Reshaping a nanobody against acylphosphatase

An aspartate projects from a helix of Archaeoglobales acylphosphatase, beside a patch of leucines and valines bordered by charged side chains. This is the site the nanobody faces.

Target sequence: MRVEVYVEGVVQGVGFRYFTQRIAKEIGIKGFVKNLADGRVYIVADGDEEQLDKFLSYIKKGSRSSIVRRVEVREIEESEKFENFNIRF

Starting nanobody: QVQLVESGGGLVQAGGTLKLSCAASGSINSRFILAWYRQAPGKQRELVASIFLPSFANYADSVKGRFTISKDNAENTLYLRMNSLKPEDTAVYYCKASRRTSSGDLEYWGQGTQVTVSS

The predicted pose of the binder on its target:
Amino acid sequence: MRVEVYVEGVVQGVGFRYFTQRIAKEIGIKGFVKNLADGRVYIVADGDEEQLDKFLSYIKKGSRSSIVRRVEVREIEESEKFENFNIRF
Amino acid sequence: QVQLVESGGGLVQAGGTLKLSCAASGSINSRFILAWYRQAPGKQRELVASIFLPSFANYADSVKGRFTISKDNAENTLYLRMNSLKPEDTAVYYCKASRRTSSGDLEYWGQGTQVTVSS
């Protein structure tokens, strides 16, 4: 299962992408995270239902230095294979 | 094909509690986003709460901390527990199931259940 995630809040310049990568690697989520020009953070996350549920619960809480106001999630088709979880620029 | 039927509405005094149920007949799986919407007389239908994965739910600001959305995949049922009800919560409550696919969006609505909160 693969999802795309849009995160709104105080989420850029506060270590949120590194927090996201750390949690993804700990759970076994593959994909990437990047900052968007509009101030949101964009995540592509690949895993099973249990892995994704756990991952998204951490994302919704956010890191100590971030404020997560809204998280939007939707399923997307698997078109790219991911071997790890990277920060993209 | 999916059919959604809401139940559990009724008349309750302010400060009261109700639990709404939405029974699904048909194939609802974990890939569906399930939601409750409400529409008060003369207003547009608005999102109340949505749930995709069991521990990941979103709430409208006006109900956060008072309402809880949940689903039971074994019973194919969506719930909304409403605590500390206010007259402003008076509306018809609708269940929605939706899924995005490569060929377009699937969307199913229930017929609604009336919730009336008296002062």
């Amino acid at each position: 299962m693969r999802v795309e995630v849009y995160v709104e809040g105080v989420v850029q310049g506060v270590g949120f992408r590194y927090f996201t990568q750390r949690i993804a690697k700990e759970i076994g989520i593959k994909g990437f995270v990047k900052n968007l020009a509009d101030g949101r953070v964009y995540i592509v996350a690949d895993g099973d239902e249990e892995q994704l549920d756990k991952f998204l619960s951490y994302i919704k809480k956010g890191s100590r230095s971030s404020i997560v106001r809204r998280v939007e999630v939707r399923e997307i088709e698997e078109s790219e294979k991911f071997e790890n979880f990277n920060i993209r620029f | 094909q999916v059919q959604l039927v809401e139940s559990g509405g009724g008349l309750v005094q302010a400060g009261g509690t109700l639990k709404l149920s939405c029974a699904a007949s048909g194939s609802i799986n974990s890939r569906f986003i399930l939601a409750w919407y409400r529409q008060a007389p003369g207003k547009q239908r608005e999102l109340v709460a949505s749930i995709f994965l069991p521990s990941f739910a979103n709430y409208a600001d006006s109900v956060k901390g008072r309402f809880t959305i949940s689903k039971d995949n074994a019973e194919n049922t969506l719930y909304l527990r409403m605590n500390s009800l206010k007259p402003e919560d008076t509306a018809v409550y609708y269940c929605k199931a939706s899924r995005r696919t490569s060929s377009g969006d699937l969307e199913y609505w229930g017929q609604g259940t009336q919730v009336t909160v008296s002062s």

Numbering runs sequentially along each chain, with no antibody scheme, making that aspartate target D53. The nanobody's CDR2 loop lies across the helix and neighboring strands, CDR1 reaches target E49 and E75, and CDR3 meets the target around R74 to E77. All structures here are modeled, so every effect on binding is a prediction rather than a measurement. Each design makes swaps in the working design, the best nanobody so far, and is compared with it.

1. Is S55D/N58D likely to strengthen binding, given that S55 hydrogen-bonds to target D53 through backbone and side chain, and N58 grazes target V71? No, it is predicted to weaken it. No reliable binding pose emerges. A carboxylate beside target D53 may be crowded and repelled, though either swap could be responsible.

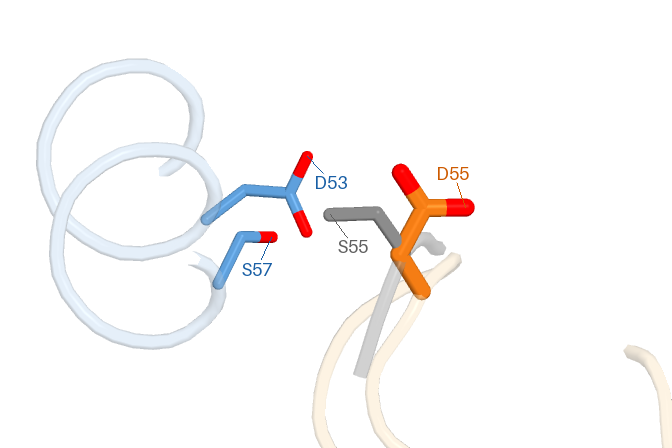
S55D near target D53 and S57, with the old side chain gray, the new one orange and target residues blue. Only one of the repeated predictions is pictured each time, with dashes for its possible hydrogen bonds; a bond that most other predictions lack is treated as absent in the text.

2. F56 rests against target K60, V71 and V73, while R100 lies against the like-charged target R74. Should I worry that F56L/R100F might wreck binding? Yes, binding is predicted to worsen. The nanobody finds no convincing placement, so there are no contacts to show which swap is at fault.

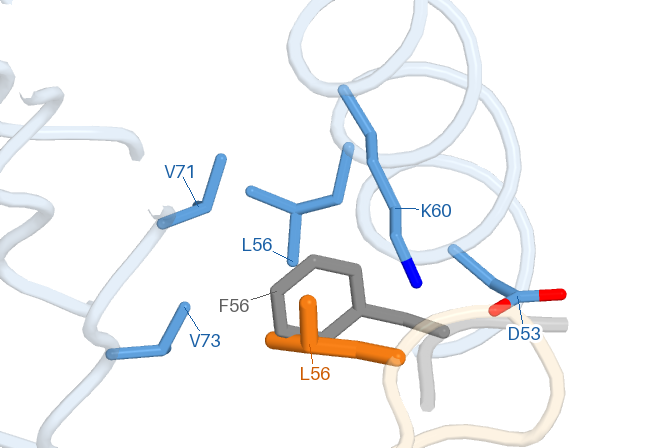
F56L among target D53, L56, K60, V71 and V73.

3. Could you tell me whether F56L/R100S, replacing the same ring on the target's valines and the same arginine beside target R74, is likely to hurt? No, the predicted interaction stays about the same, and the working design stands. The leucine meets target L56 and V73, and S100 touches target R74. Only position 100 differs from design 2, which implicates F100 there.

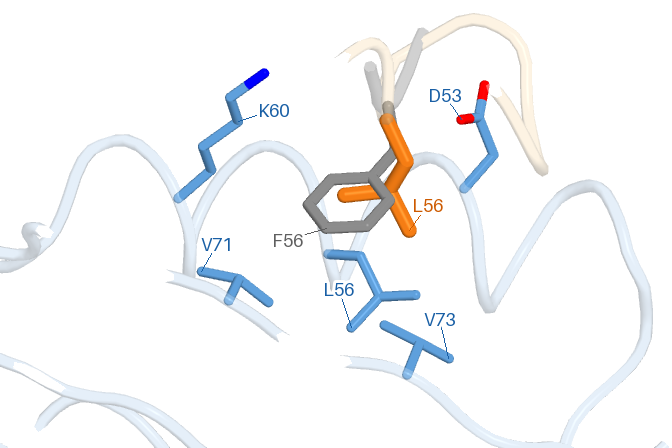
F56L with target L56, K60, V71 and V73.

4. Is S55N, which trades the hydroxyl bonded to target D53 for an amide, likely to improve binding? No, the modeled binding weakens. No dependable pose is found. Asparagine is uncharged and can still donate hydrogen bonds, so its extra size may be the trouble.

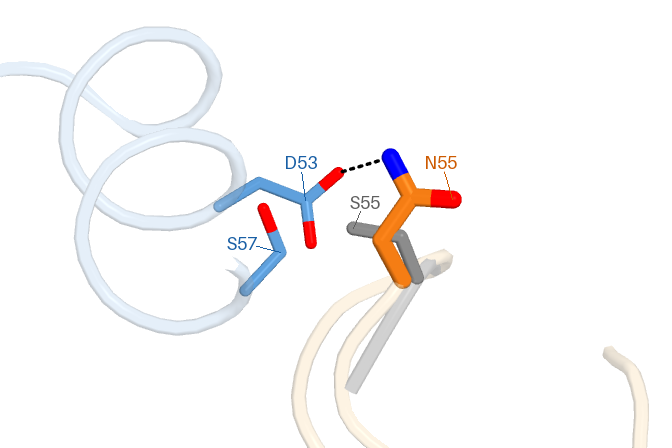
S55N beside target D53 and S57.

5. F52 sits on target V3 and V73, and P54 brushes target E49 and D53. Should I be concerned about F52D/P54Y? Yes, binding is expected to suffer. The complex has no clear arrangement. Putting a charge against two valines is a plausible cause, but the tyrosine's part cannot be separated.

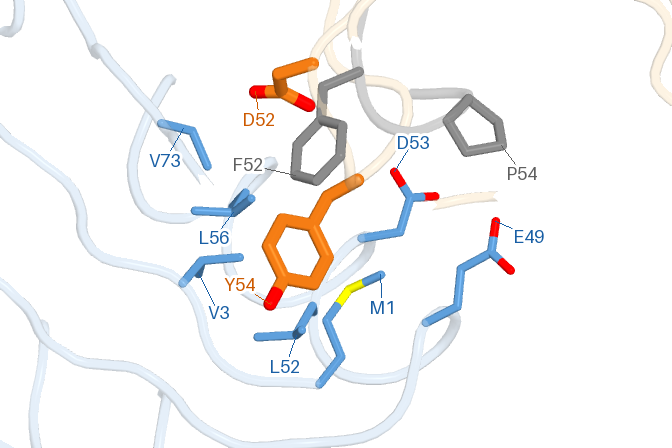
F52D/P54Y laid onto the earlier pose, near target V3, E49, D53 and V73.

6. Would you let me know whether L53K, at a leucine nestled against target L52 and D53, is likely to hurt? Yes, it is predicted to hurt. The pose becomes uncertain. Lysine might pair with nearby acids, but that apparently cannot replace leucine's branched, nonpolar packing.

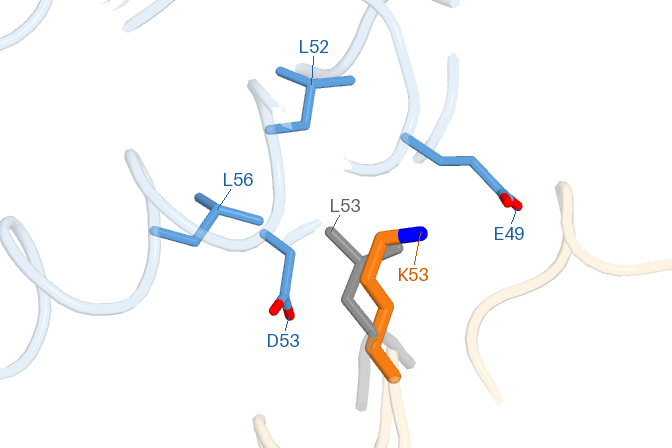
L53K near target E49, L52, D53 and L56.

7. Is S55K likely to tighten binding by putting a positive charge where serine bonds to target D53? No, the prediction is weaker binding. Again no trustworthy pose appears. Acidic, neutral and basic replacements have all lost, and all are larger than serine, which suggests limited room.

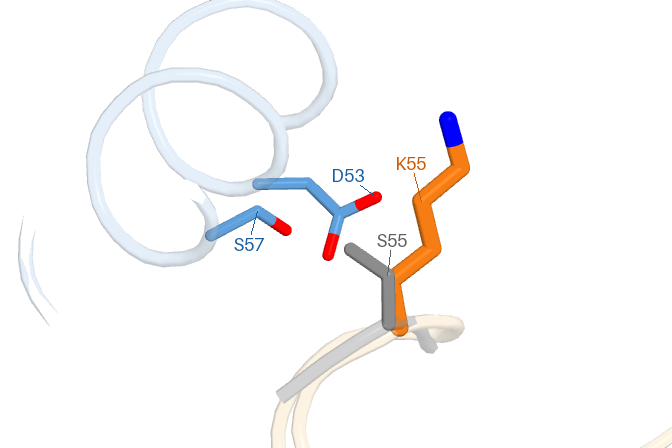
S55K beside target D53 and S57.

8. F52 covers target V3 and V73, and N58 only just reaches target V71. I'm worried F52Y/N58Q might wreck binding; should I be? No, predicted binding improves greatly, and this becomes the working design. Y52 lies on target L56 and V73, while Q58 meets target K60 and V71 and hydrogen-bonds to the latter's backbone. Elsewhere, R31 gains a salt bridge to target E49, L53 reaches target M1 and P54 settles on target D53, although packing is lost between R31 and target E75 and between F56 and target V73. Glutamine's longer reach may help, but the credit belongs to the pair.

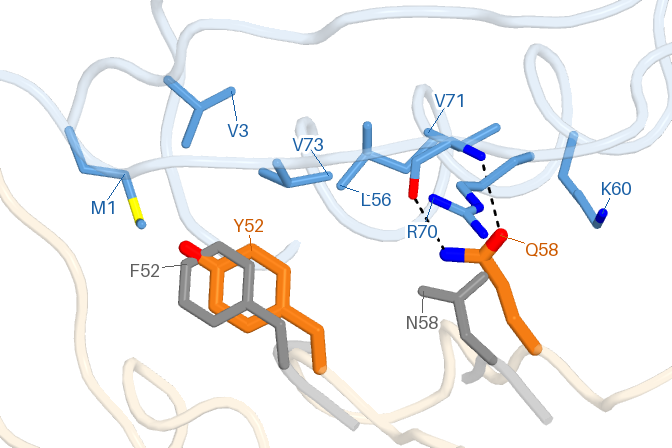
F52Y/N58Q with target L56, K60, V71 and V73.

9. A57 now makes no lasting contact with the target. Could you say whether A57I is likely to harm the interaction? Yes, it is expected to. Isoleucine makes no lasting contact either, so the contacts do not explain the loss.

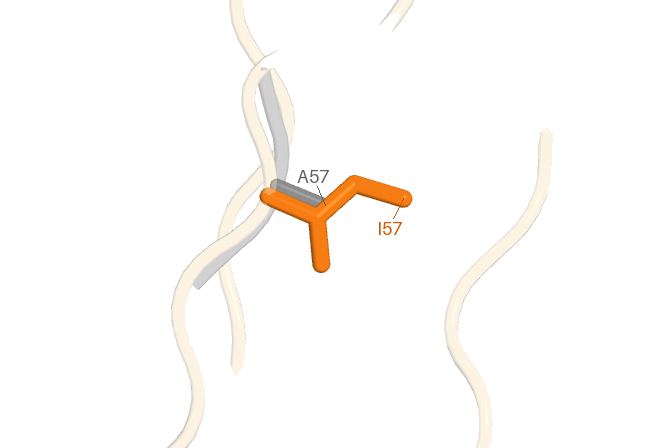
A57I, with no target residue close enough to draw.

10. Is Y52K, replacing the ring that lies on target L56 and V73, likely to strengthen binding? No, it is predicted to weaken it sharply. No reliable pose remains. As with the earlier aspartate, a charged side chain seems a poor substitute for an aromatic ring on this nonpolar patch.

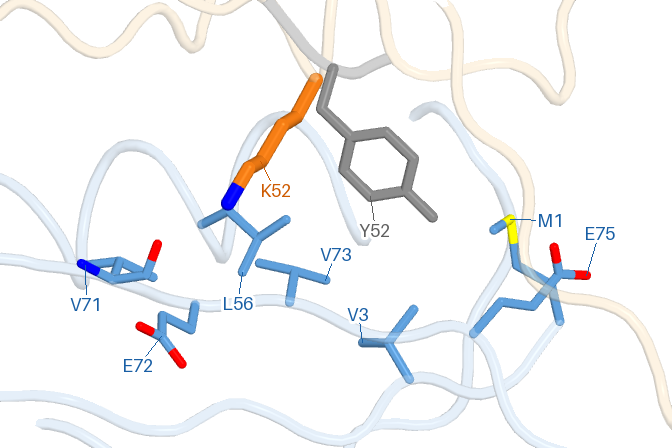
Y52K laid onto the earlier pose, near target V3, L56 and V73.

11. Y52 touches target L56 and V73, and R100 now pairs backbone to backbone with target E75. Should Y52F/R100T worry me? Yes, the computed binding worsens. F52 keeps both contacts and adds target M1 and V3, but T100 only skims target R74 and E75. The lost backbone bond may be the cost, though the missing tyrosine hydroxyl could also matter.

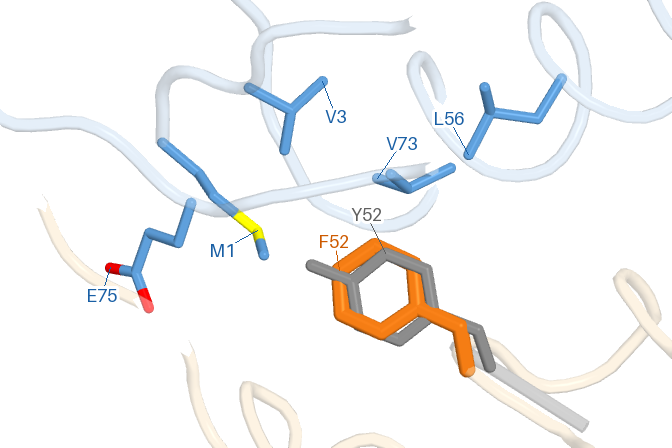
Y52F with target M1, V3, L56 and V73.

12. If it isn't too much trouble, is P54F, at a proline leaning on target D53, likely to hurt? No, it is predicted to help, and it joins the working design. F54 spreads across target E49, E50 and D53, and its backbone hydrogen-bonds to that aspartate. R31 regains packing on target E75, and D105 forms a salt bridge with target R74. The gain probably reflects broader helix coverage and a backbone NH, which proline lacks.

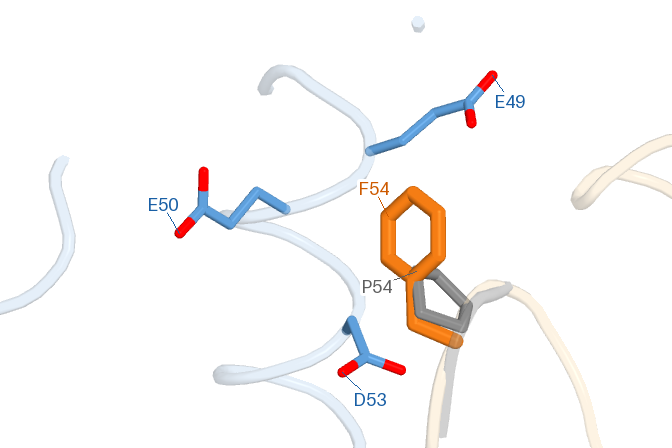
P54F against target E49, E50 and D53.

13. R100 now forms a salt bridge with target E72, lies along target R74 and bonds to the backbone of target E75, while D105 pairs with target R74. Is R100W/D105E likely to strengthen binding? No, it is predicted to be about neutral and is not kept. W100 rests on target R74 and S102 reaches target E77, but both salt bridges and the backbone bond go, as do T101's contacts. Ring packing and relief of arginine–arginine repulsion may offset those losses.

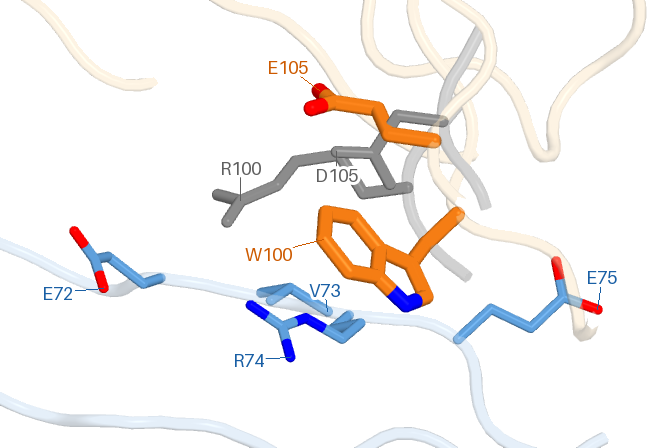
R100W/D105E near target E72, R74 and E75.

14. Q58 touches target K60 and bonds to the backbone of target V71; S102 touches target I76 and bonds to the backbone of target E75. Should I fear for binding with Q58W/S102Y? Yes, it is predicted to become far worse. W58 merely grazes target R69, and Y102 meets target E77 without the backbone bond. A57 gains a bond to target K60, but losing two ties to the target strand probably outweighs it.

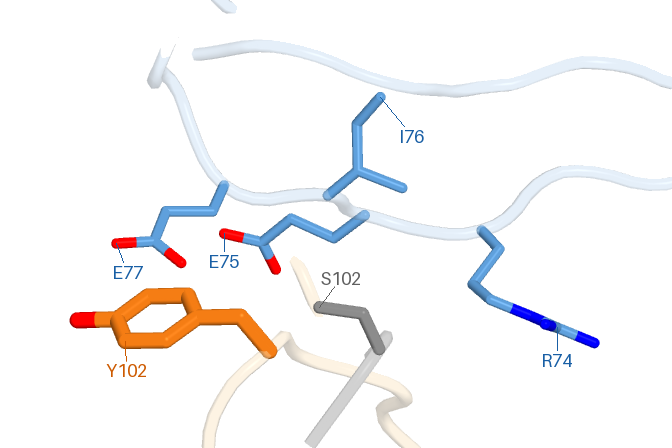
S102Y near target E75, I76 and E77.

15. F54 covers target E49, E50 and D53, and R100 engages target E72, R74 and E75. May I ask whether F54P/R100I is likely to hurt? Yes, weaker binding is expected. P54 retains only packing on target D53, while I100 keeps the backbone bond and packing but loses the salt bridge. Undoing design 12 plausibly explains the drop, though I100 may contribute.

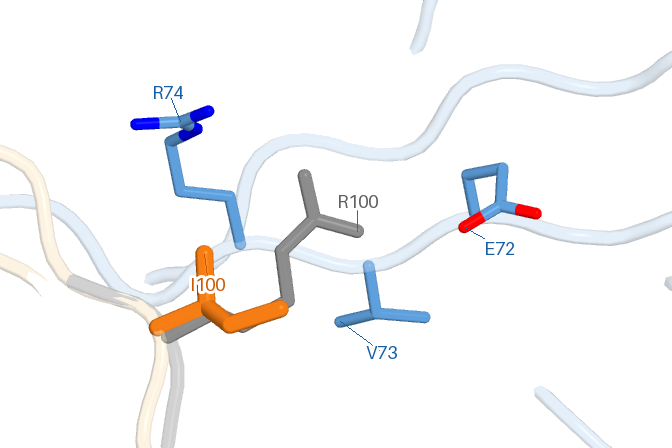
R100I beside target E72, V73 and R74.

16. Neither L34 in CDR1 nor S98 in CDR3 touches the target consistently. Is L34M/S98I likely to strengthen binding? Yes, predicted binding improves, and both swaps enter the working design. The new residues also lack steady contacts, so the interface offers no direct explanation. One or both may support the loops from within the nanobody.

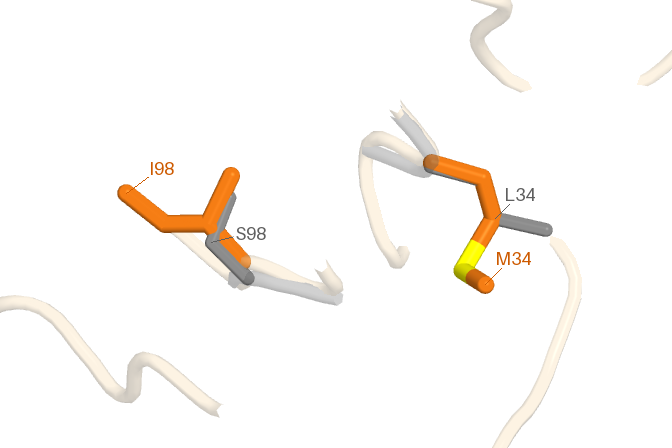
L34M/S98I, with no target residue close enough to draw.

17. S55 bonds to target D53 through both backbone and hydroxyl. I'm worried S55A might spoil binding; should I be? No, it leaves predicted binding about where it is, and serine stays. A55 preserves the backbone bond. The hydroxyl thus looks dispensable, and small size seems to be what the three earlier replacements lack.

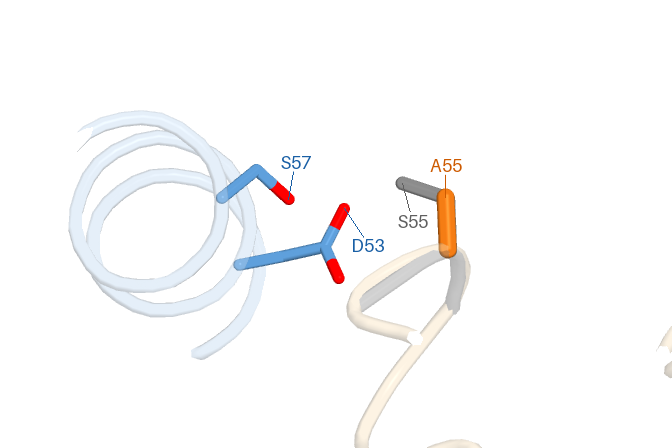
S55A beside target D53 and S57.

18. Could you tell me whether S102Y alone is likely to hurt, given serine's backbone bond with target E75 and contact with target I76? No, the modeled interaction is much the same, and the swap is not kept. Y102 retains both and adds target E77, probably because a backbone bond can tolerate different side chains. This points to Q58W as the main problem in design 14, although the working design has since changed.

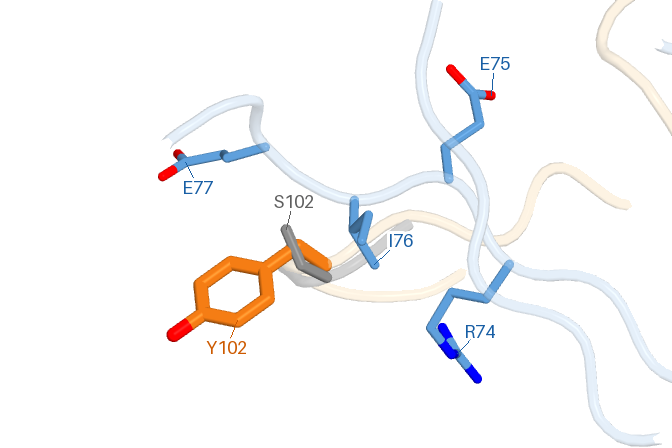
S102Y with target R74, E75, I76 and E77.

19. R31 touches target M1 and forms salt bridges with target E49 and E75. Is R31V likely to improve binding? No, it is predicted to weaken it severely. No credible pose survives. Short, neutral valine cannot span the two glutamates, which probably removes an anchor joining the target's helix and strand.

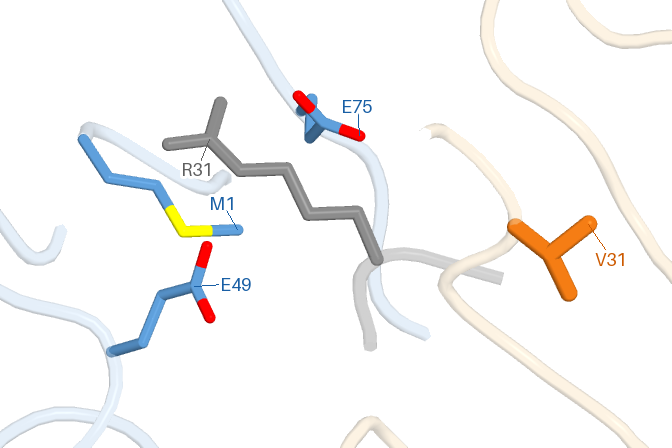
R31V laid onto the earlier pose, near target M1, E49 and E75.

The best overall is design 16, which carries L34M/F52Y/P54F/N58Q/S98I. Its interface is modeled with confidence, and its predicted binding is far better than the starting nanobody's.

Final sequence: QVQLVESGGGLVQAGGTLKLSCAASGSINSRFIMAWYRQAPGKQRELVASIYLFSFAQYADSVKGRFTISKDNAENTLYLRMNSLKPEDTAVYYCKAIRRTSSGDLEYWGQGTQVTVSS

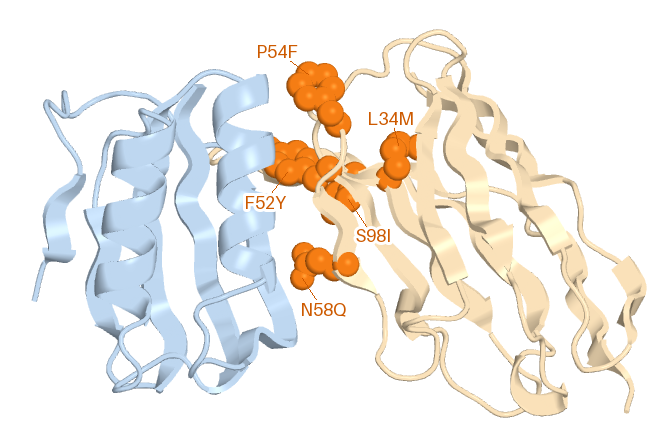
The final complex, with the target pale blue, the nanobody pale orange and side chains that differ from the start as orange spheres.

The predictions favor a binder whose CDR2 covers the nonpolar patch and offers backbone hydrogen bonds to target D53. That means an aromatic ring at binder position 52, leucine at 53, phenylalanine at 54 and a small residue, serine or alanine, at 55. Position 56 suits phenylalanine and perhaps leucine, while glutamine at 58, which arrives with Y52, reaches the backbone of target V71.

Around this center, they favor arginine at binder position 31 between target E49 and E75, and a CDR3 that pairs its backbone with the target strand. Position 102 accepts serine or tyrosine. Arginine is a sound choice at 100, though its alternatives appear only alongside other swaps. M34 and I98 are favored as a pair despite making no steady contact.

The predictions argue against charges at binder positions 52 and 53, proline at 54, anything larger than serine at 55, isoleucine at 57, probably tryptophan at 58 and phenylalanine at 100, and giving up the arginine at 31.